Engineer: The target is a DUF1918 domain-containing protein: MEAVELKQTIQLAVGDTLVSATGSVYEITKLARVGRGIRVHYVTEAGHAGRFTAAPDAVTRVRRSGSLQAA

The starting binder is an antibody Fv: VH: QVQLQQSGPRLVRPSQTLSLTCAISGDSISLLFAAWSWIRQSPSRGLEWLGRTYYSSRWYNDYAVSVKSRITVNPDTSRNQFTLQLNSVTPEDTALYYCARVDLDFPSMSPSPVDYWGQGTLVTVSS VL: QSALTQPASVSGSPGQSITISCTGTSSDIGSHNYVNWYQQHPDKAPKVLLYEVSKRLSGVSSRFSGSKSGNTASLTISGLQAEDQADYHCSSYASDGSLVFGGGTKLTVL

Where do they meet?

Analyst: Mostly on the target's strands. CDR-H1 pairs backbones with Val59 and reaches Phe52, CDR-H2 meets the loop carrying Ala55, Asp57 and Ala58, and CDR-H3 covers Leu18, Tyr26 and Tyr42. Target residues have no prefix, while H: and L: mark the binder's heavy and light chains, each numbered sequentially. All structures and binding effects here are computed, not measured, and may be mistaken.

Engineer: Could H:F33L with H:P107F give the binder a tighter hold?

Analyst: No, the predicted hold stays similar. H:Leu33 loses Phe52, position 107 trades Tyr42 and Phe52 for His48, and the H:Phe106 backbone loses its hydrogen bond to Tyr26. The new contact may offset those losses. The start remains the running best.

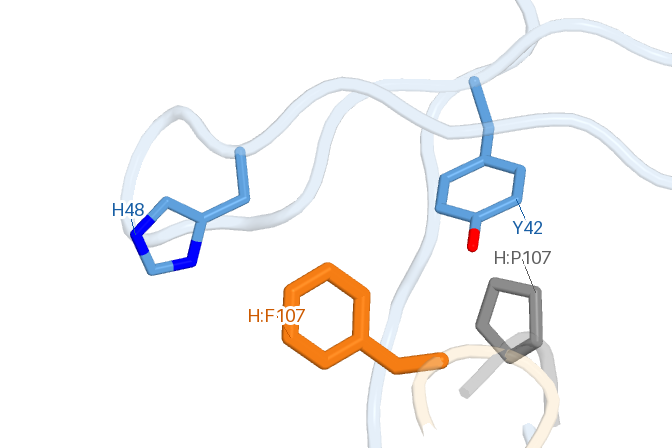
H:P107F near Tyr42 and His48, with the old binder laid onto the new pose (old side chain gray, new orange, target blue). The close-ups each come from a single predicted structure, whose polar contacts are dashed; the text follows the consensus of the predictions, so the two can differ.

Engineer: What do H:V102I and H:V114I do to the strength of the complex?

Analyst: Nothing notable is predicted. Neither CDR-H3 position steadily touches the target before or after, so slightly larger side chains probably have little to gain. Neither is kept.

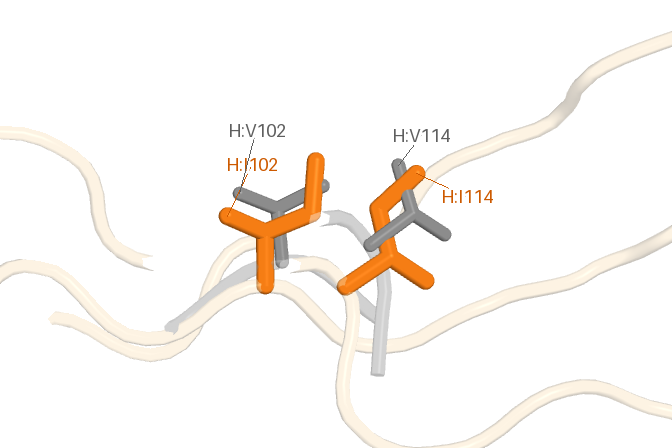
H:V102I and H:V114I, with no target residue close enough to draw.

Engineer: Would H:S30D, H:L31Y and H:D105G hurt how this binder sticks?

Analyst: Yes, they're predicted to hurt badly. Originally, H:Ser30 pairs backbones with Val59, H:Leu31 rests against Val59 and Arg61, and H:Asp105 hydrogen-bonds to Ser20. The candidate has no reliable placement on the target, so the damage can't be traced to one substitution.

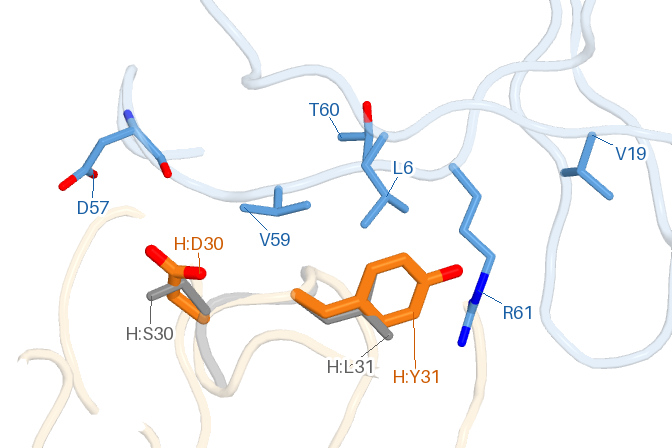
H:L31Y and H:S30D laid onto the earlier pose, near Asp57, Val59 and Arg61.

Engineer: Could H:L32T alone tighten the hold?

Analyst: No, the expected hold is far looser. H:Leu32 nestles among Phe52, Ala54, Ala58 and Thr60 while its backbone bonds to Val59. With threonine, the binding arrangement becomes uncertain. A shorter, polar side chain probably suits this largely nonpolar patch poorly.

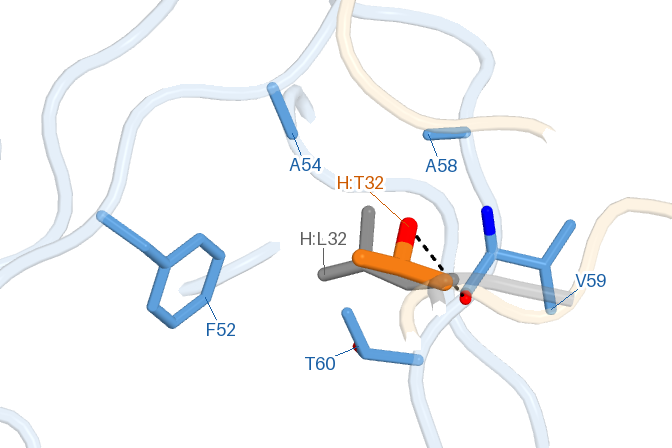
H:L32T among Phe52, Ala54, Ala58, Val59 and Thr60.

Engineer: What does H:F33L with H:Y55W do to the complex?

Analyst: It weakens it greatly in the prediction, leaving no dependable pose. Beforehand, H:Phe33 touches Phe52, and H:Tyr55 lies along Ala55, Asp57 and Ala58, hydrogen-bonding to Asp57. Since H:F33L is tolerated in another pairing, I suspect the bulkier tryptophan, though it isn't isolated.

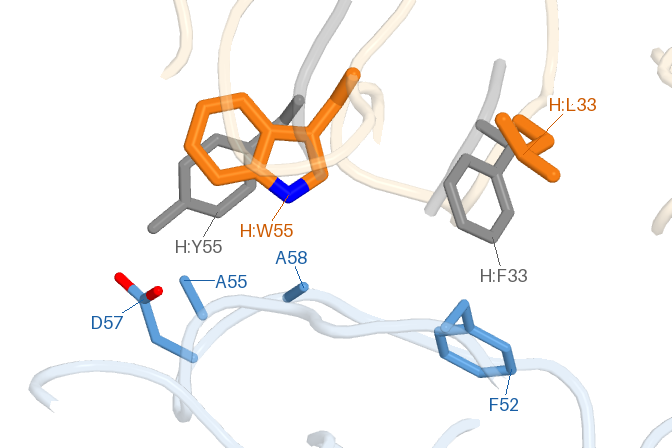
H:Y55W and H:F33L beside Phe52, Ala55, Asp57 and Ala58.

Engineer: Would H:S30T with H:L32I hurt binding?

Analyst: No, it's predicted to help, actually, and this becomes the running best. Both positions keep their backbone bonds to Val59. H:Ile32 retains Phe52 and Ala58 but gives up Ala54 and Thr60, and H:Ser28 eases away from Val59, so the contacts don't explain the gain. Both new residues are beta-branched, which may favor the extended backbone that pairs with a strand.

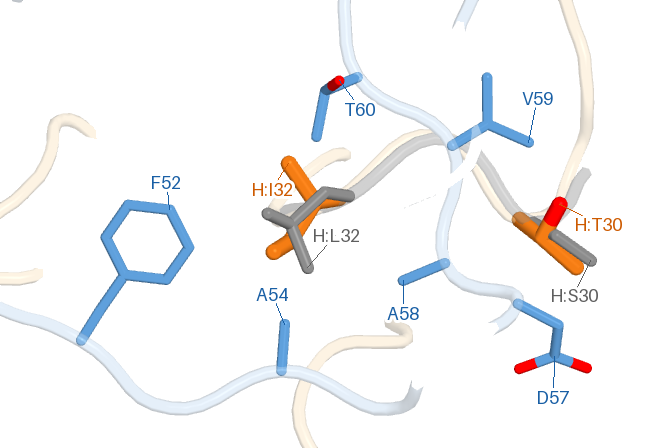
H:L32I and H:S30T near Phe52, Ala58 and Val59.

Engineer: Could H:T30L give a tighter hold?

Analyst: Yes, a tighter predicted hold, and it carries forward. The backbone bond to Val59 persists with no new contact to explain the improvement. Position 30 apparently needs neither a hydroxyl nor beta-branching.

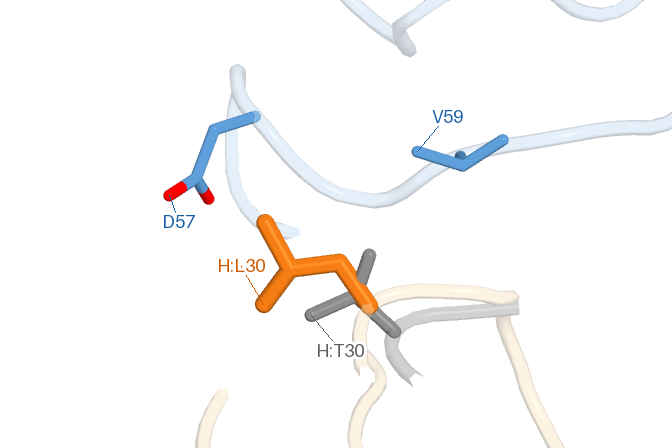
H:T30L beside Asp57 and Val59.

Engineer: What does going back with H:L30T, plus H:R101Q, do to the complex?

Analyst: It's predicted to weaken it sharply. Position 30 keeps its backbone bond. H:Arg101 sits near the similarly positive Arg61, which H:Gln101 only grazes, so one might expect relief. H:Ser28 also gains Val59 and H:Leu31 gains Thr60, but H:Phe33 loses Phe52. The arginine may help shape the loops, though the reversion could share the blame.

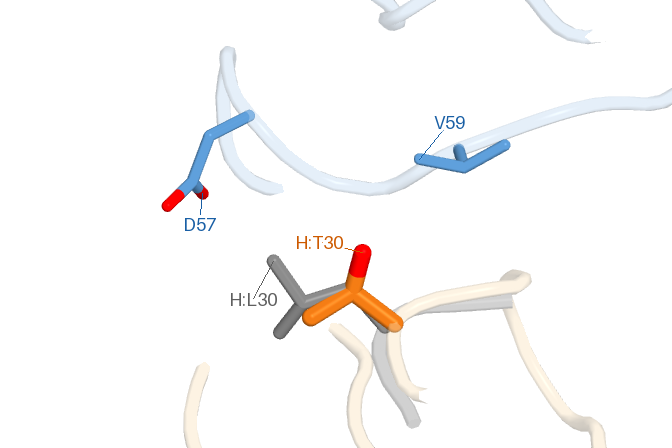
H:L30T beside Asp57 and Val59.

Engineer: Would H:Y55H, H:S57L and H:F106M hurt how it sticks?

Analyst: Yes, modelled binding suffers heavily. H:His55 keeps only Ala58, losing the Asp57 hydrogen bond. H:Leu57 touches Thr53 and Ala54 but lacks serine's backbone bond to Thr53. H:Met106 meets Leu18 and Tyr26, whereas phenylalanine meets Tyr26, Tyr42 and Phe52. Lost hydrogen bonds and lost aromatic packing could both contribute.

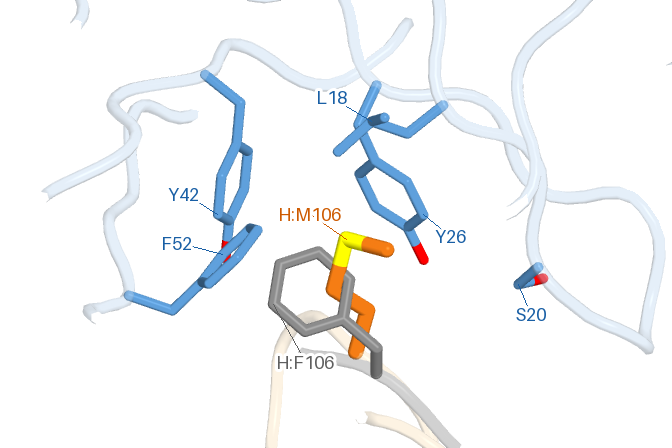
H:F106M among Leu18, Ser20, Tyr26, Tyr42 and Phe52.

Engineer: Could H:S28I with H:L31W tighten the hold?

Analyst: No, the computed hold is much looser, with no trustworthy placement. In the running best, H:Ser28 only brushes Val59, while H:Leu31 leans on Val59 and Arg61. Larger side chains may crowd the backbone pairing beside them.

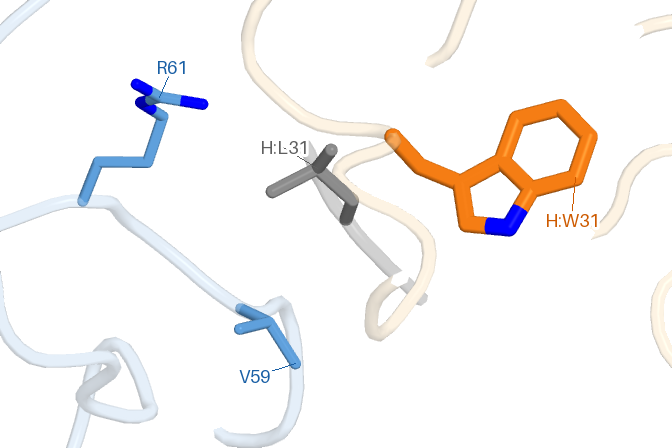
H:L31W next to Val59 and Arg61.

Engineer: What do H:L30T, H:D103Q and H:P107G do to the complex?

Analyst: They're predicted to strengthen it, and all three enter the running best. H:Thr30 keeps the Val59 bond, and H:Gln103 touches Ala21 as aspartate does. H:Gly107 exchanges proline's Tyr42 packing for glancing contact with Tyr42, Arg51 and Phe52. Since leucine beats threonine at 30 in isolation, the gain probably comes from CDR-H3, where glycine might let the loop settle differently.

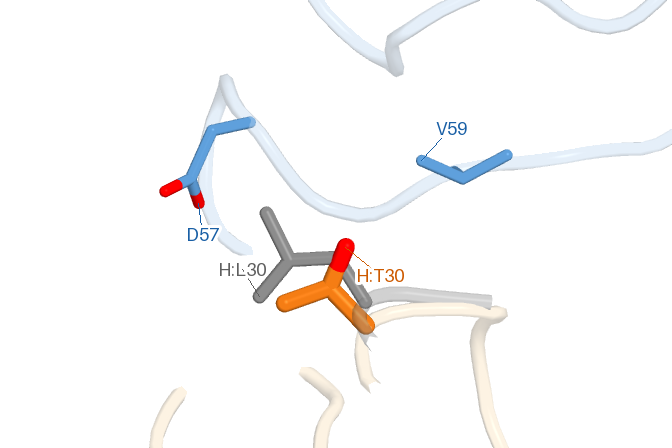
H:L30T near Asp57 and Val59.

Engineer: Would H:F106N hurt binding?

Analyst: Yes, a large loss is predicted. H:Phe106 now spans Leu18, Ser20, Tyr26 and Phe52, while asparagine meets just Tyr42 and Phe52. This lone substitution suggests that a small polar amide can't replace a broad nonpolar ring on such an aromatic surface.

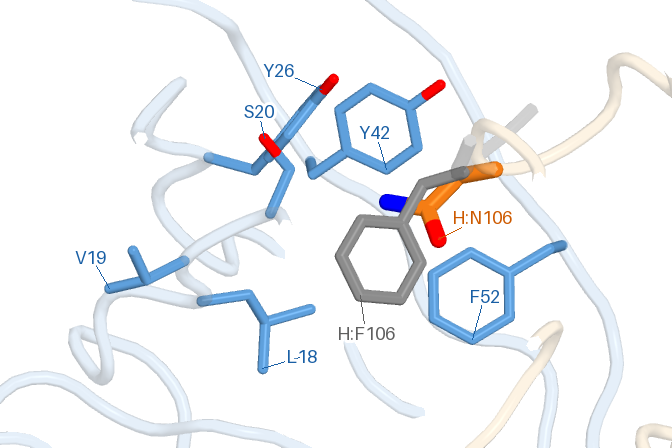
H:F106N among Leu18, Ser20, Tyr26, Tyr42 and Phe52.

Engineer: Could H:S56L with H:P113L give a tighter hold?

Analyst: Yes, the modelled hold is tighter, and both carry forward. H:Leu56 preserves the backbone bond to Ala55 and adds contact with Ala54. H:Leu113 skims Thr22, where proline has no steady contact. Elsewhere, L:Tyr51 gains Thr22 and H:Leu31 gains Thr60, although H:Asp27 loses a salt bridge to Arg61. The added packing plausibly outweighs that loss, but neither substitution can take sole credit.

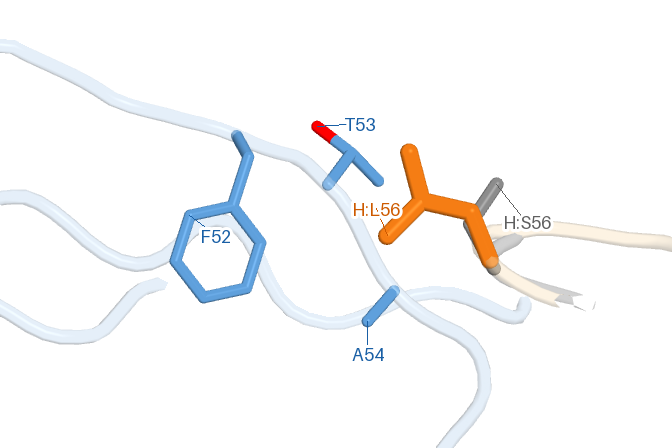
H:S56L alongside Phe52, Thr53 and Ala54.

Engineer: What do H:Y55K and H:F106L do to the strength of the complex?

Analyst: They weaken it greatly, by the prediction. H:Lys55 forms a salt bridge with Asp57 but gives up tyrosine's packing along that loop. H:Leu106 keeps Tyr26 and Phe52, exchanging Leu18 and Ser20 for Tyr42. A charge pair seems poor compensation for removing both rings.

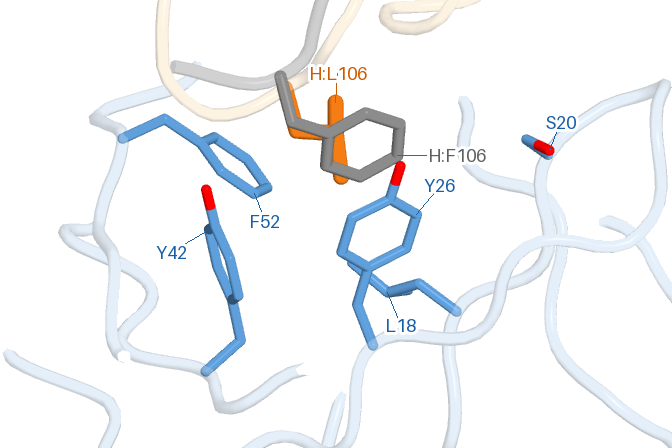
H:F106L among Leu18, Ser20, Tyr26, Tyr42 and Phe52.

Engineer: Would H:T30D with H:L56K hurt how it sticks?

Analyst: Yes, it's expected to hurt severely, and no convincing bound arrangement emerges. H:Thr30 and H:Leu56 supply backbone bonds to Val59 and Ala55 respectively, and the leucine covers Ala54. Charges may be costly in these spots, and aspartate might repel nearby Asp57.

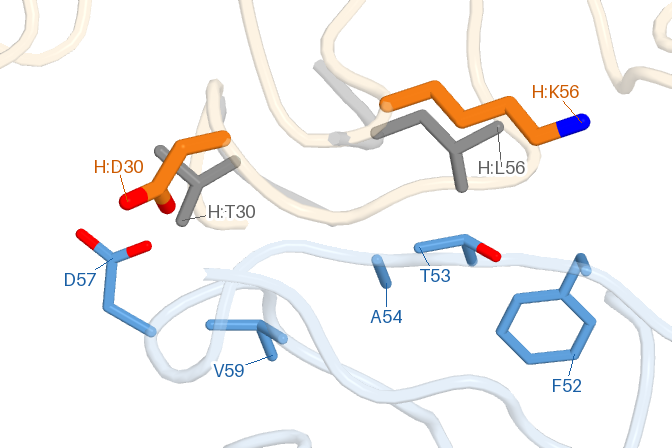
H:L56K and H:T30D laid onto the earlier pose, near Ala54, Asp57 and Val59.

Engineer: Could H:L56I with H:S57E tighten the hold?

Analyst: No, the predicted hold is far looser. H:Ile56 keeps leucine's contacts, H:Glu57 settles against Ala54 where serine only skims Thr53 through Ala55, and H:Ser28 regains Val59. These contacts don't explain the drop, though partly burying a charge could be costly.

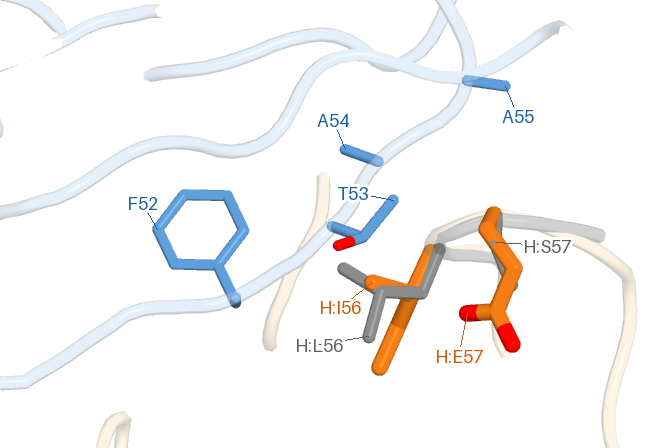
H:L56I and H:S57E beside Phe52, Thr53, Ala54 and Ala55.

Engineer: What do H:Y55Q and L:Y51S do to the complex?

Analyst: They're predicted to weaken it substantially. H:Gln55 hardly reaches the loop that tyrosine covers and loses the Asp57 hydrogen bond. L:Ser51, in the framework, loses Thr22. H:Ser57 regains packing and a backbone bond with Thr53, apparently too little to replace the rings.

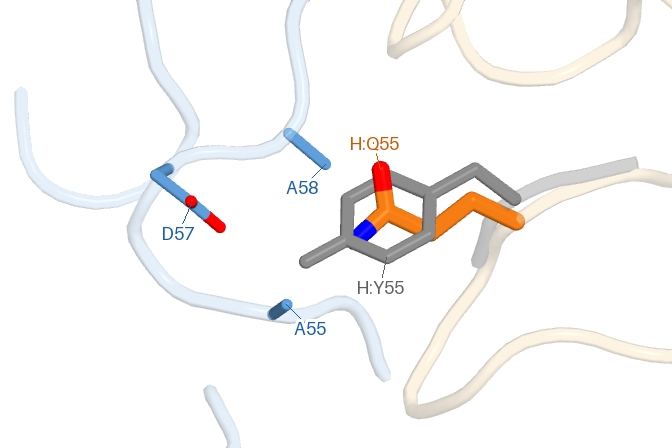
H:Y55Q facing Ala55, Asp57 and Ala58.

Engineer: Would L:Y51F hurt binding?

Analyst: No, the prediction shows no real effect. Phenylalanine rests on Thr22 as tyrosine does, suggesting the hydroxyl is dispensable. The running best keeps L:Tyr51.

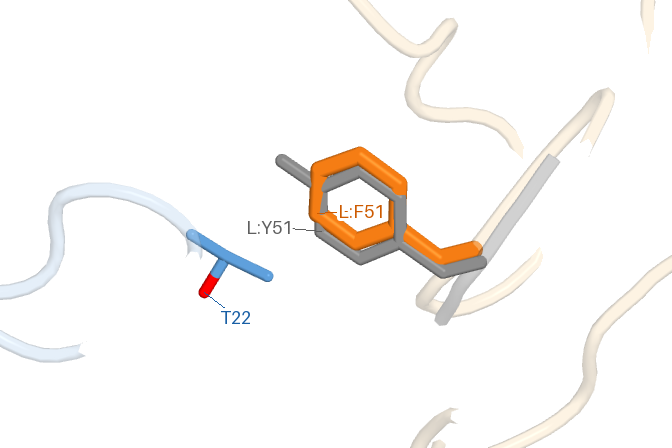
L:Y51F next to Thr22.

Engineer: Which design comes out best overall?

Analyst: The one carrying H:S30T, H:L32I, H:S56L, H:D103Q, H:P107G and H:P113L, with a confidently modelled interface and far better predicted binding than the start: VH: QVQLQQSGPRLVRPSQTLSLTCAISGDSITLIFAAWSWIRQSPSRGLEWLGRTYYLSRWYNDYAVSVKSRITVNPDTSRNQFTLQLNSVTPEDTALYYCARVQLDFGSMSPSLVDYWGQGTLVTVSS VL: QSALTQPASVSGSPGQSITISCTGTSSDIGSHNYVNWYQQHPDKAPKVLLYEVSKRLSGVSSRFSGSKSGNTASLTISGLQAEDQADYHCSSYASDGSLVFGGGTKLTVL

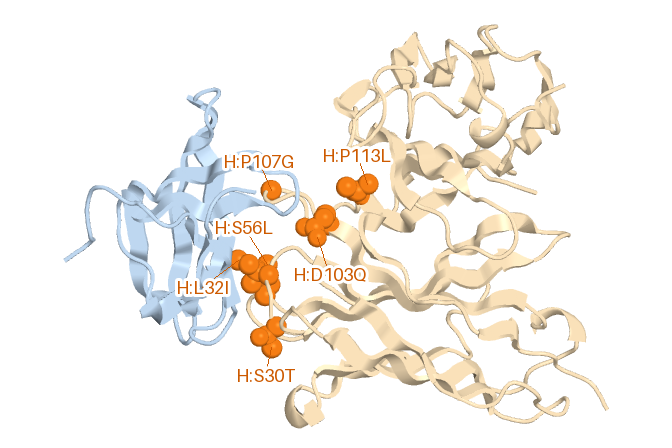
The whole final complex, target pale blue and binder pale orange, with side chains that differ from the start as orange spheres.

Engineer: So what does this target want from a binder?

Analyst: The predictions favor backbone hydrogen bonds surrounded by nonpolar packing. In CDR-H1, that means leucine or threonine at H:30 and an aliphatic residue such as isoleucine at H:32, both bonding to Val59, with H:Leu31 between them. In CDR-H2, they favor H:Tyr55 for its ring and its bond to Asp57, and H:Leu56 over Ala54. In CDR-H3, they favor H:Phe106 against Leu18, Tyr26 and Phe52. Either tyrosine or phenylalanine serves at L:51.

The clearest things to avoid are small polar residues at H:32 and H:106. Replacing H:Tyr55 or H:Arg101, putting large aromatics at H:31, and adding charge at H:30, H:56 or H:57 also accompany large predicted losses, but only in combinations, so their individual costs are less certain.